The target was FAD assembly factor SdhE from Pseudomonadota.

Target sequence: MSMTDKTESSGAVSDPSPASRAPSRLRWRCRRGMRELDVLLERYLQERYPSAAAAEQQAFEALLDLPDPQLFAYLMRRESPADPEWIHVIDKLTNVDH

Starting antibody Fv, with heavy (HC) and light (LC) chains each numbered sequentially: VH: EVQLVQSGAEVKKPGASVKVSCKASGYTIDMKLMHWVRQAPGQGLEWIGYILPMFGITTYRRKFQGRVTMTADTSTSTVYMELSSLRSEDTAVYYCARIGLYSNDDDGDYWGQGTLVTVSS VL: DVQVTQSPSSLSASVGDRVTITCRSSQSIDYSSGGATLSWYLHKPGKAPQLLIYEISNRYSGVPDRFSGSGSGTDFTLTISSLQPEDFATYYCQQSTLYTSTFGQGTKVEIK

Co-folded model of the target and the binder:
Amino acid sequence: MSMTDKTESSGAVSDPSPASRAPSRLRWRCRRGMRELDVLLERYLQERYPSAAAAEQQAFEALLDLPDPQLFAYLMRRESPADPEWIHVIDKLTNVDH
Amino acid sequence: EVQLVQSGAEVKKPGASVKVSCKASGYTIDMKLMHWVRQAPGQGLEWIGYILPMFGITTYRRKFQGRVTMTADTSTSTVYMELSSLRSEDTAVYYCARIGLYSNDDDGDYWGQGTLVTVSS
Amino acid sequence: DVQVTQSPSSLSASVGDRVTITCRSSQSIDYSSGGATLSWYLHKPGKAPQLLIYEISNRYSGVPDRFSGSGSGTDFTLTISSLQPEDFATYYCQQSTLYTSTFGQGTKVEIK
């Protein structure tokens, strides 16, 4: 006799979503000591990072490894990275909400 | 010698809109947040929102969402705040400001002189 | 939005008094290092607000050392160790978390 009861799992565990409880490391990497850069990075981390695809998340994290002058040059469109995924993240960092 | 100079006082009727300007000198506005703060008579300071001029990126306090629009013209070093559907409780002095210092103190804290907007029927 | 509430809403004091003003936020505003973007402003009628303290306890340039700030989590304090005649004003705490901001309702300090 196959009996299918609903799982009583507590699989409704609390959501460890990175954005709602953004890991300390990501937040630290977003607070770089340049107020306006920090706002752009923290806004992205709060609003877009949690729902971004893994490739976009990895690209954002890679951009955080850049020195501030280089990241700033990309954001101001003075330079363009070669990686299309980096270009995509930079566009998201500077876009107004849809 | 950073200066923020705002447009003059305005008198408006309920339901109208007002657009206040803030002209900056002594720095390049492009990558510096500009905040707007108001004070109604007998009330405290109320943060409205900010704009990052180069990208037109804005954040507004939730109570103003849908009624406020901030814009910037980097070629004239001017930021604008427009408030629509005016009510009598929008009567206030409106300030533009560079605020929110971090551990990096290089820029300082600067406020415009304020613009009185009066909404009366 | 994070709300901040000041206490008291007004007080009367004499020159030389120690004055304490508190600010409470609706949720912890600490950021990753245990600090917070909490500032204190002085505001006099007809003048723009003036920054006193930023990041909880740092005095802004030119601010006398009788002004000090402290606190953590949800509870923050501005202290004026010896009130001077020029200190009659309304004081505001201001918080910034992530990328938004709010001011407290203000504390009016009047001479007795």

Every structure and every effect on binding described here was computed, not measured in an experiment.

## Design 1: HC K32→Y

The mutation HC K32→Y, in CDR-H1, lowered predicted affinity. The lysine had only grazed target E36, and the tyrosine variant could not be placed reliably on the target, so no new contacts could explain the loss. The starting antibody remained the baseline.

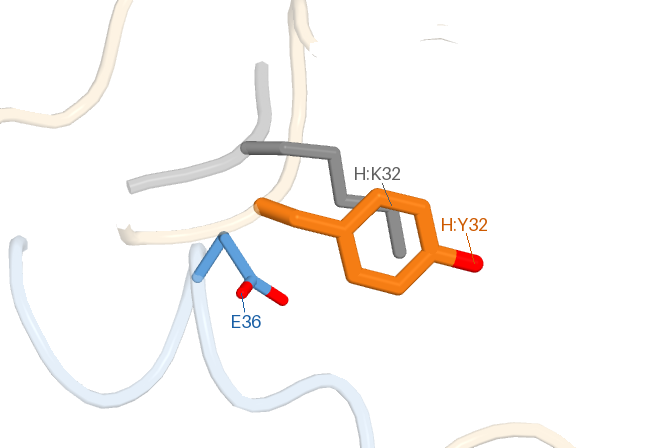
HC K32→Y beside target E36, with the old side chain in gray, the new one in orange and the target in blue. Dashes in these pictures mark polar contacts in a single prediction; a bond that most other predictions lack is treated as absent in the text.

## Design 2: LC Y31→L

With LC Y31→L in CDR-L1, predicted affinity was about the same. Leucine packed against target R31 and G33, where tyrosine had merely brushed R31. Hydrogen bonds to target R35 and E47 disappeared elsewhere, perhaps cancelling that gain, and the mutation was not kept.

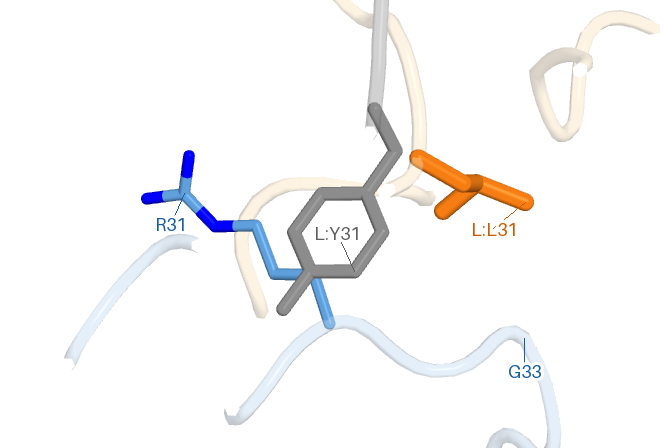
LC Y31→L near target R31 and G33, with the old binder overlaid on the new pose.

## Design 3: HC K32→N

HC K32→N left predicted affinity essentially unchanged, and the baseline stood. Asparagine, like lysine, made only glancing contact with target E36. The positive charge therefore seemed dispensable, and tyrosine's earlier cost may have come from its bulk.

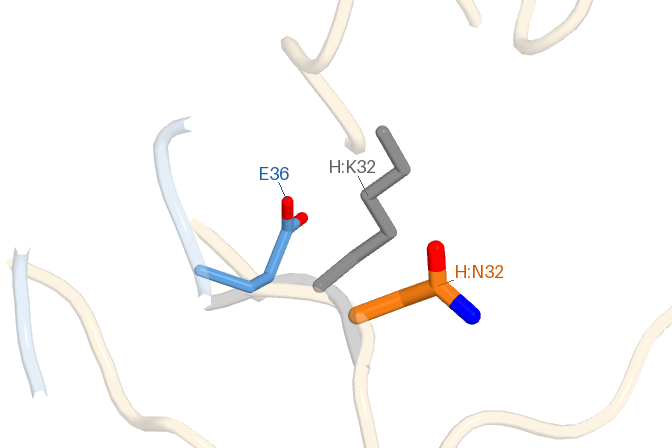
HC K32→N beside target E36.

## Design 4: LC S33→D

The CDR-L1 variant LC S33→D was expected to be a much stronger binder and became the baseline. Serine had made no stable contact, whereas aspartate lightly touched target R27. The antibody shifted, bringing HC F55 against target L40, HC I57 against target N95 and LC L98 against target D38, while giving up some other contacts. A negative charge plausibly suited this arginine-rich stretch of SdhE, although the benefit may also have come from the repacking.

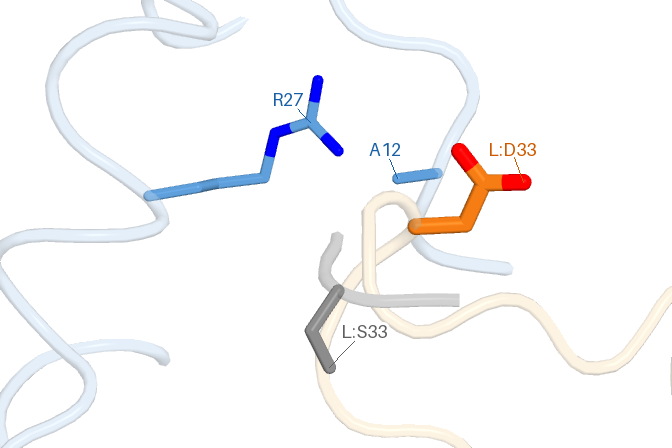
LC S33→D with target A12 and R27, the old binder overlaid on the new pose.

## Design 5: HC D105→E

Predicted affinity was lower after HC D105→E in CDR-H3, so aspartate stayed. It had skimmed target G33 and R35, whereas glutamate found no lasting partner and the pose moved. With charge conserved, the longer side chain was the likely cause.

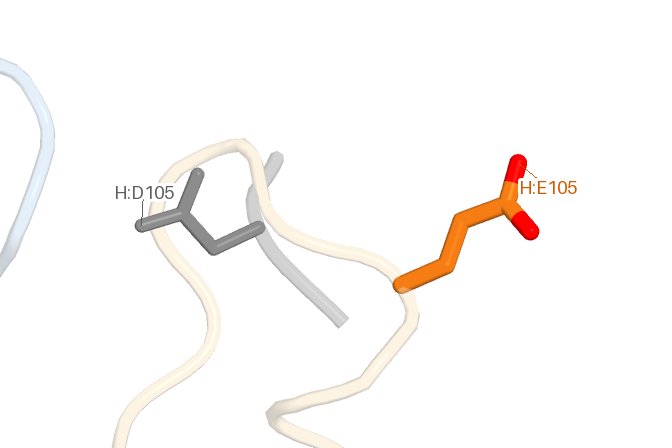
HC D105→E, with the old binder overlaid on the new pose and no target residue close enough to show.

## Design 6: HC T59→D

HC T59→D, in CDR-H2, gave far lower predicted affinity and was discarded. Threonine had no persistent target contact, and the variant yielded no trustworthy pose. The contacts left this large penalty unexplained.

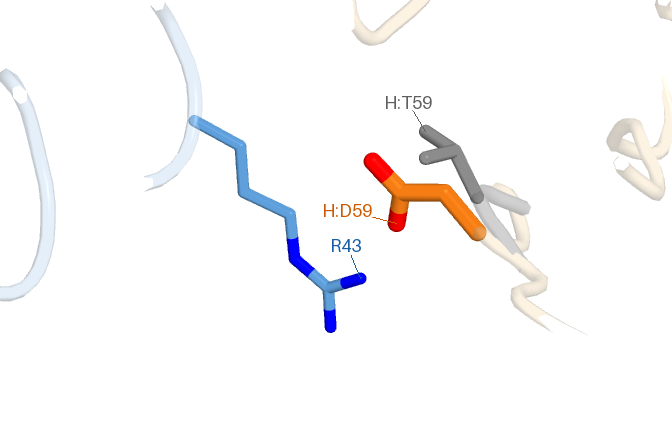
HC T59→D beside target R43.

## Design 7: HC M31→F and LC G35→P

Combining HC M31→F in CDR-H1 with LC G35→P in CDR-L1 raised predicted affinity, and both entered the baseline. Methionine had rested against target F72 and M76. Phenylalanine kept those partners and reached target M34, E36 and L40 too, its broad ring apparently covering this largely hydrophobic patch more fully.

Glycine had only brushed target R31, while proline formed a backbone hydrogen bond to it and may have stiffened the loop. Either mutation, or both, could have supplied the gain.

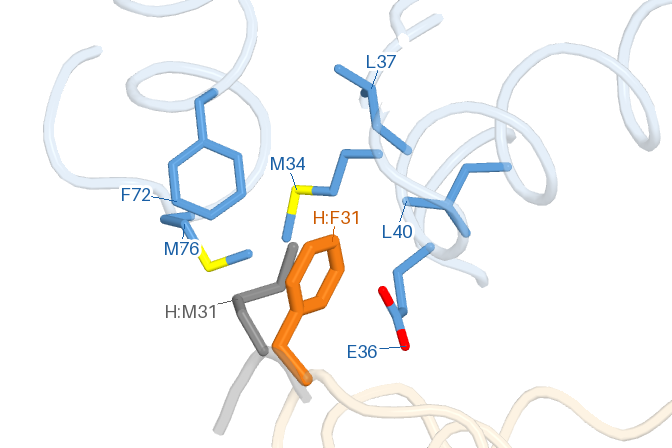
HC M31→F among target M34, E36, L37, L40, F72 and M76.

## Design 8: LC S96→D

LC S96→D, in CDR-L3, made little difference to predicted affinity and was not retained. Aspartate formed a salt bridge with target R35 where serine had lacked a steady partner. However, the pose shifted, trading contacts with target R27, V39 and T94 for others. That exchange, or the cost of stripping water from the charges, may have offset the bridge.

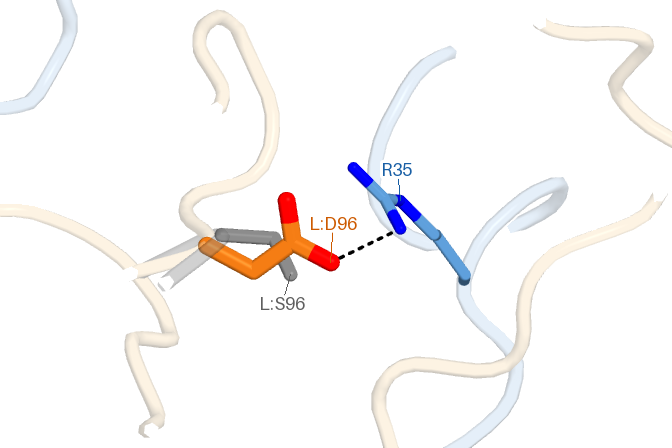
LC S96→D beside target R35, with the old binder overlaid on the new pose.

## Design 9: HC R98→W

The CDR-H3 variant HC R98→W was expected to bind about as well as the baseline, which was kept. Arginine had not engaged the target consistently, and tryptophan only just reached target E36. Neither seemed to contribute much directly.

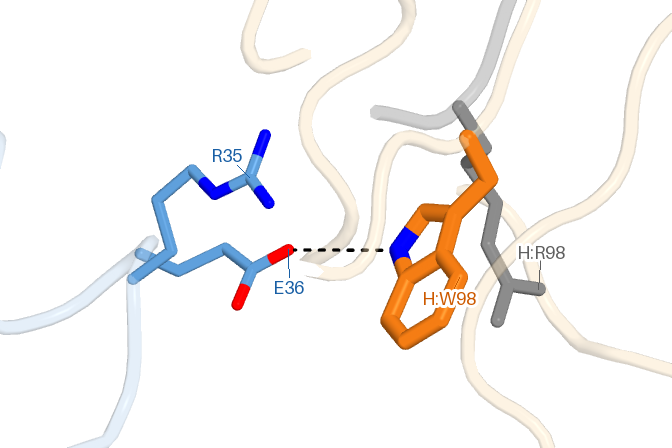
HC R98→W near target R35 and E36.

## Design 10: HC F31→M and LC Y31→S

Pairing the reversion HC F31→M with LC Y31→S lowered predicted affinity, and neither was kept. Methionine held target F72 and M76 but lost the ring's contacts with M34, E36 and L40. Serine lost tyrosine's packing against target R27, and the pose moved. The result suggested that aromatic coverage mattered, without showing which ring was responsible.

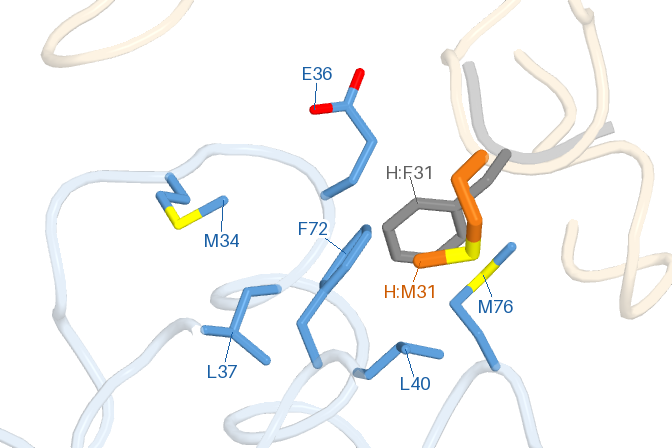
HC F31→M among target M34, E36, L37, L40, F72 and M76.

## Design 11: HC Y50→I and HC Y102→P

With HC Y50→I in CDR-H2 and HC Y102→P in CDR-H3, the antibody was expected to be a weaker binder. HC Y50 had lain against target V39, and HC Y102 against target G33 and R35. Neither smaller replacement maintained contact, and proline may also have reshaped its loop. Their effects could not be separated, and both tyrosines stayed.

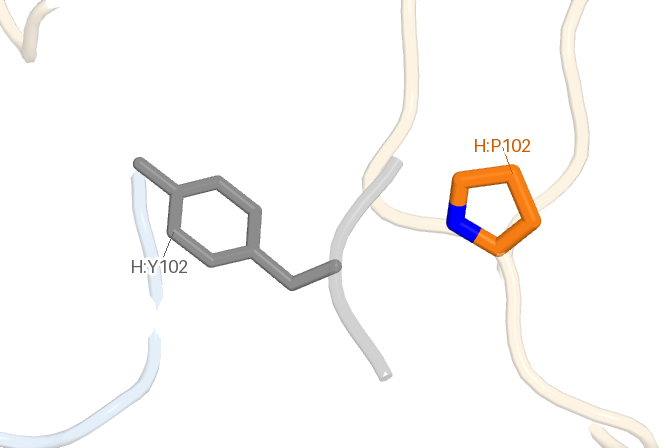
HC Y102→P, with the old binder overlaid on the new pose and no target residue near enough to draw.

## Design 12: HC L33→V and LC G34→M

Predicted affinity fell sharply when HC L33→V in CDR-H1 accompanied LC G34→M in CDR-L1. Valine preserved leucine's packing and backbone hydrogen bond with target E36, but the shorter side chain no longer packed against target V39. Methionine lost glycine's faint contact with target W28 and may have restricted the backbone. Either could have caused the drop, and both were rejected.

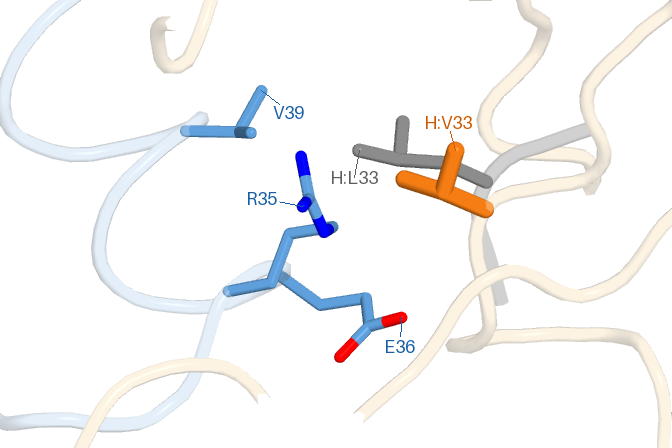
HC L33→V near target R35, E36 and V39.

## Design 13: HC R98→W and LC D33→I

The combination of HC R98→W and LC D33→I was expected to be a much weaker binder and was set aside. Tryptophan again grazed target E36. Aspartate had packed against target W28 in this baseline, whereas isoleucine only skimmed target R27 in a shifted pose. Because HC R98→W alone had been neutral, replacing the aspartate was the likelier cause, consistent with a preference for an acid there.

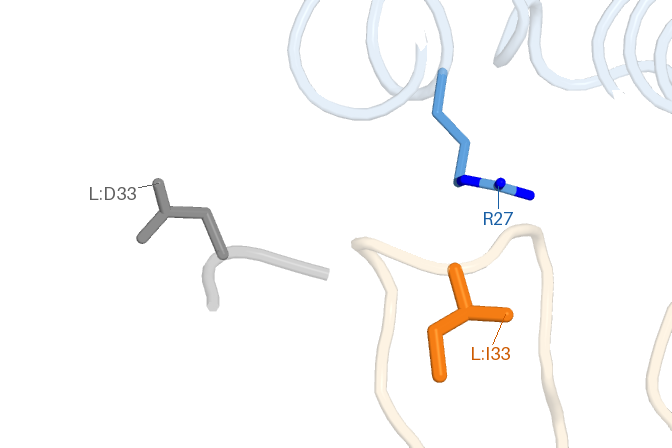
LC D33→I beside target R27, with the old binder overlaid on the new pose.

## Design 14: HC L33→Y and LC I29→R

HC L33→Y, together with LC I29→R in CDR-L1, gave far lower predicted affinity, leaving the baseline in place. Leucine had contacted target E36 and V39, and isoleucine had lightly touched target R27. No dependable pose emerged for the variant. Crowding by tyrosine and repulsion between arginines were both possible, but neither could be established.

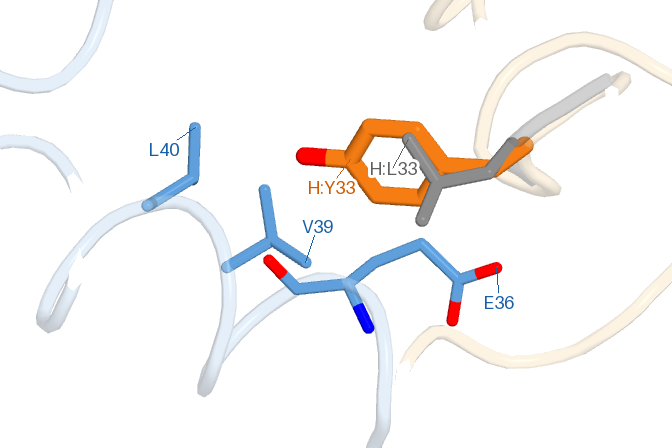
HC L33→Y near target E36, V39 and L40, with the variant overlaid on the earlier design's pose.

## Design 15: LC A36→W

After LC A36→W in CDR-L1, predicted affinity was lower, so alanine remained. It had brushed target R31, while tryptophan made no stable contact. Nearby, LC Y31 and LC D33 lost their packing against target R27 and W28, respectively, suggesting that the large ring disturbed the loop.

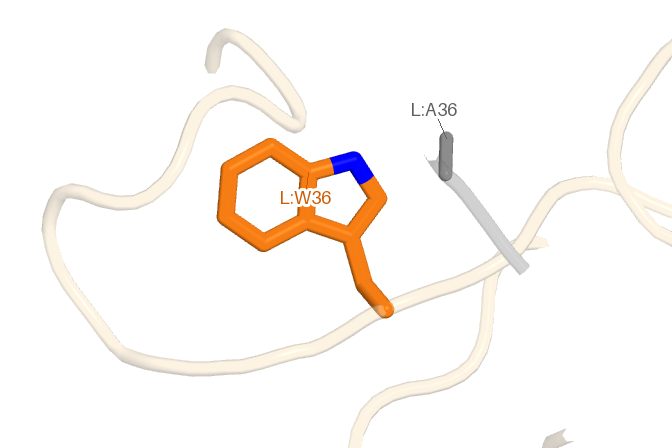
LC A36→W, with the old binder overlaid on the new pose and no target residue within drawing range.

## Design 16: HC D105→Q

Predicted affinity held roughly level with HC D105→Q, which was not adopted. Neither residue had a steady target partner here. Glutamine is about as long as glutamate, so length alone could not account for both this result and design 5. The placement of the charge, or the different baseline, may have mattered.

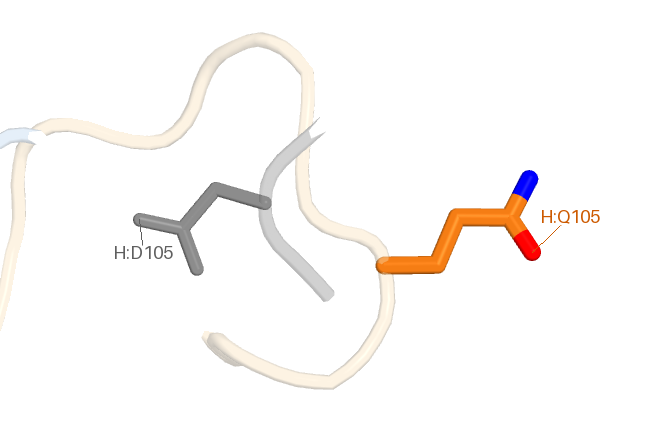
HC D105→Q, with the old binder overlaid on the new pose and no target residue close enough to appear.

## Design 17: LC Y99→F

LC Y99→F, in CDR-L3, gave higher predicted affinity and joined the baseline. Phenylalanine retained packing against target V39, E42 and R43 but gave up tyrosine's contacts with Q46 and E47, including a hydrogen bond to E47. Among other changes, HC T58 gained a backbone hydrogen bond to target R43, and LC L98 met target D38. Removing the hydroxyl may have let neighboring residues settle more favorably along this helix.

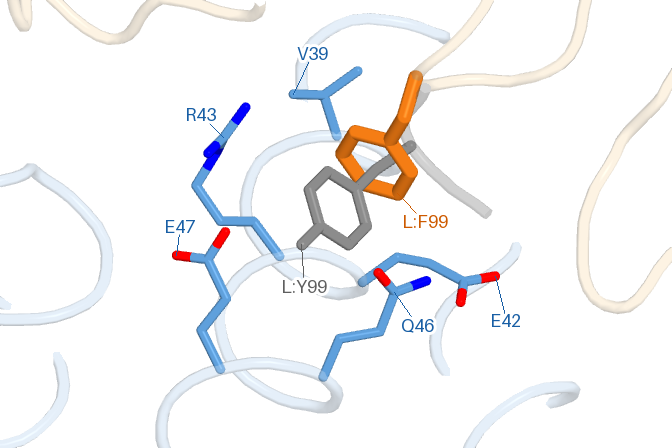
LC Y99→F among target V39, E42, R43, Q46 and E47.

## Design 18: HC Y50→A

The HC Y50→A variant was expected to be a far weaker binder, so tyrosine was retained. The ring had only grazed target V39 in this baseline, and alanine made no lasting contact. Yet HC L33 lost its packing against target E36, LC L98 its packing against target V39, and HC T58 its hydrogen bond to target R43. The tyrosine probably supported these residues, a role also compatible with design 11.

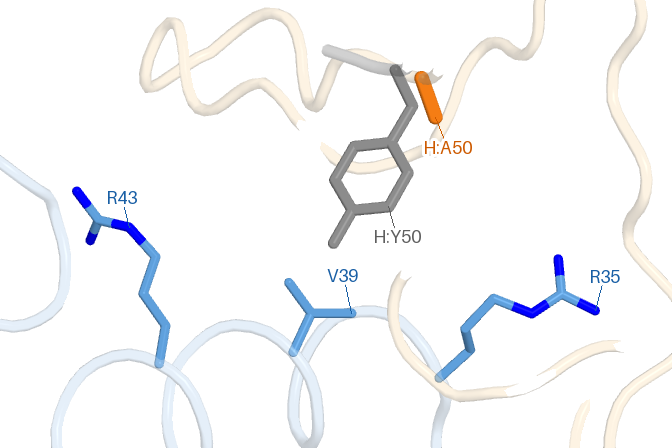
HC Y50→A near target R35, V39 and R43.

## What the predictions favored

Design 17 was the best overall, with far higher predicted affinity than the starting antibody. It carried HC M31→F, LC S33→D, LC G35→P and LC Y99→F, and its interface was modelled with confidence.

Final sequence: VH: EVQLVQSGAEVKKPGASVKVSCKASGYTIDFKLMHWVRQAPGQGLEWIGYILPMFGITTYRRKFQGRVTMTADTSTSTVYMELSSLRSEDTAVYYCARIGLYSNDDDGDYWGQGTLVTVSS VL: DVQVTQSPSSLSASVGDRVTITCRSSQSIDYSDGPATLSWYLHKPGKAPQLLIYEISNRYSGVPDRFSGSGSGTDFTLTISSLQPEDFATYYCQQSTLFTSTFGQGTKVEIK

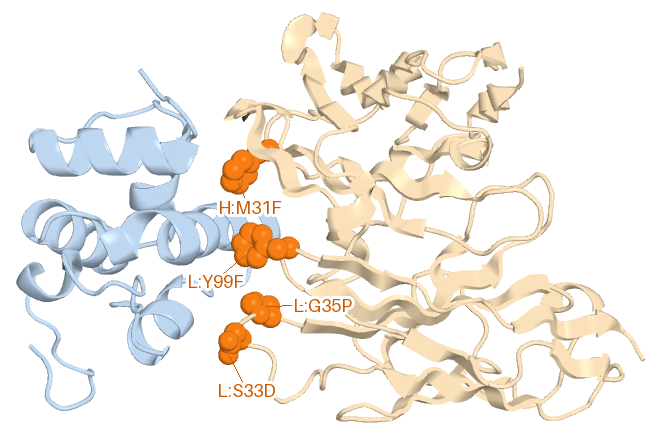
The whole final complex, with the target in pale blue, the binder in pale orange and side chains that differ from the start as orange spheres.

The predictions favored hydrophobic coverage of the target's E36 to R43 helix and the adjoining F72 and M76 patch. Phenylalanine at HC 31 spanned both, though it was never tested alone. At LC 99, phenylalanine was preferred to tyrosine against target V39, E42 and R43. Leucines at HC 33, HC 52 and LC 98 lined the helix, while HC M54, F55 and I57 extended the interface to target M76, T94 and N95. HC L101 and Y102 covered target R35, and hydrogen bonds linked HC L33 to target E36, HC Y102 to target D38, and HC T58 and T59 to target R43.

Two residues appeared more important than their direct contacts implied: aspartate at LC 33, near the target's basic stretch, and the supporting tyrosine at HC 50. Proline at LC 35 lay against target R31, though its separate contribution was unknown.

The predictions disfavored bulky rings at HC 32 and LC 36, aspartate at HC 59, glutamate at HC 105 and truncation of HC 50. Paired mutations that replaced HC L33 or HC Y102 also fared poorly. An added salt bridge or packing contact did not ensure higher predicted affinity, so each mutation was best judged by its effect on the whole interface.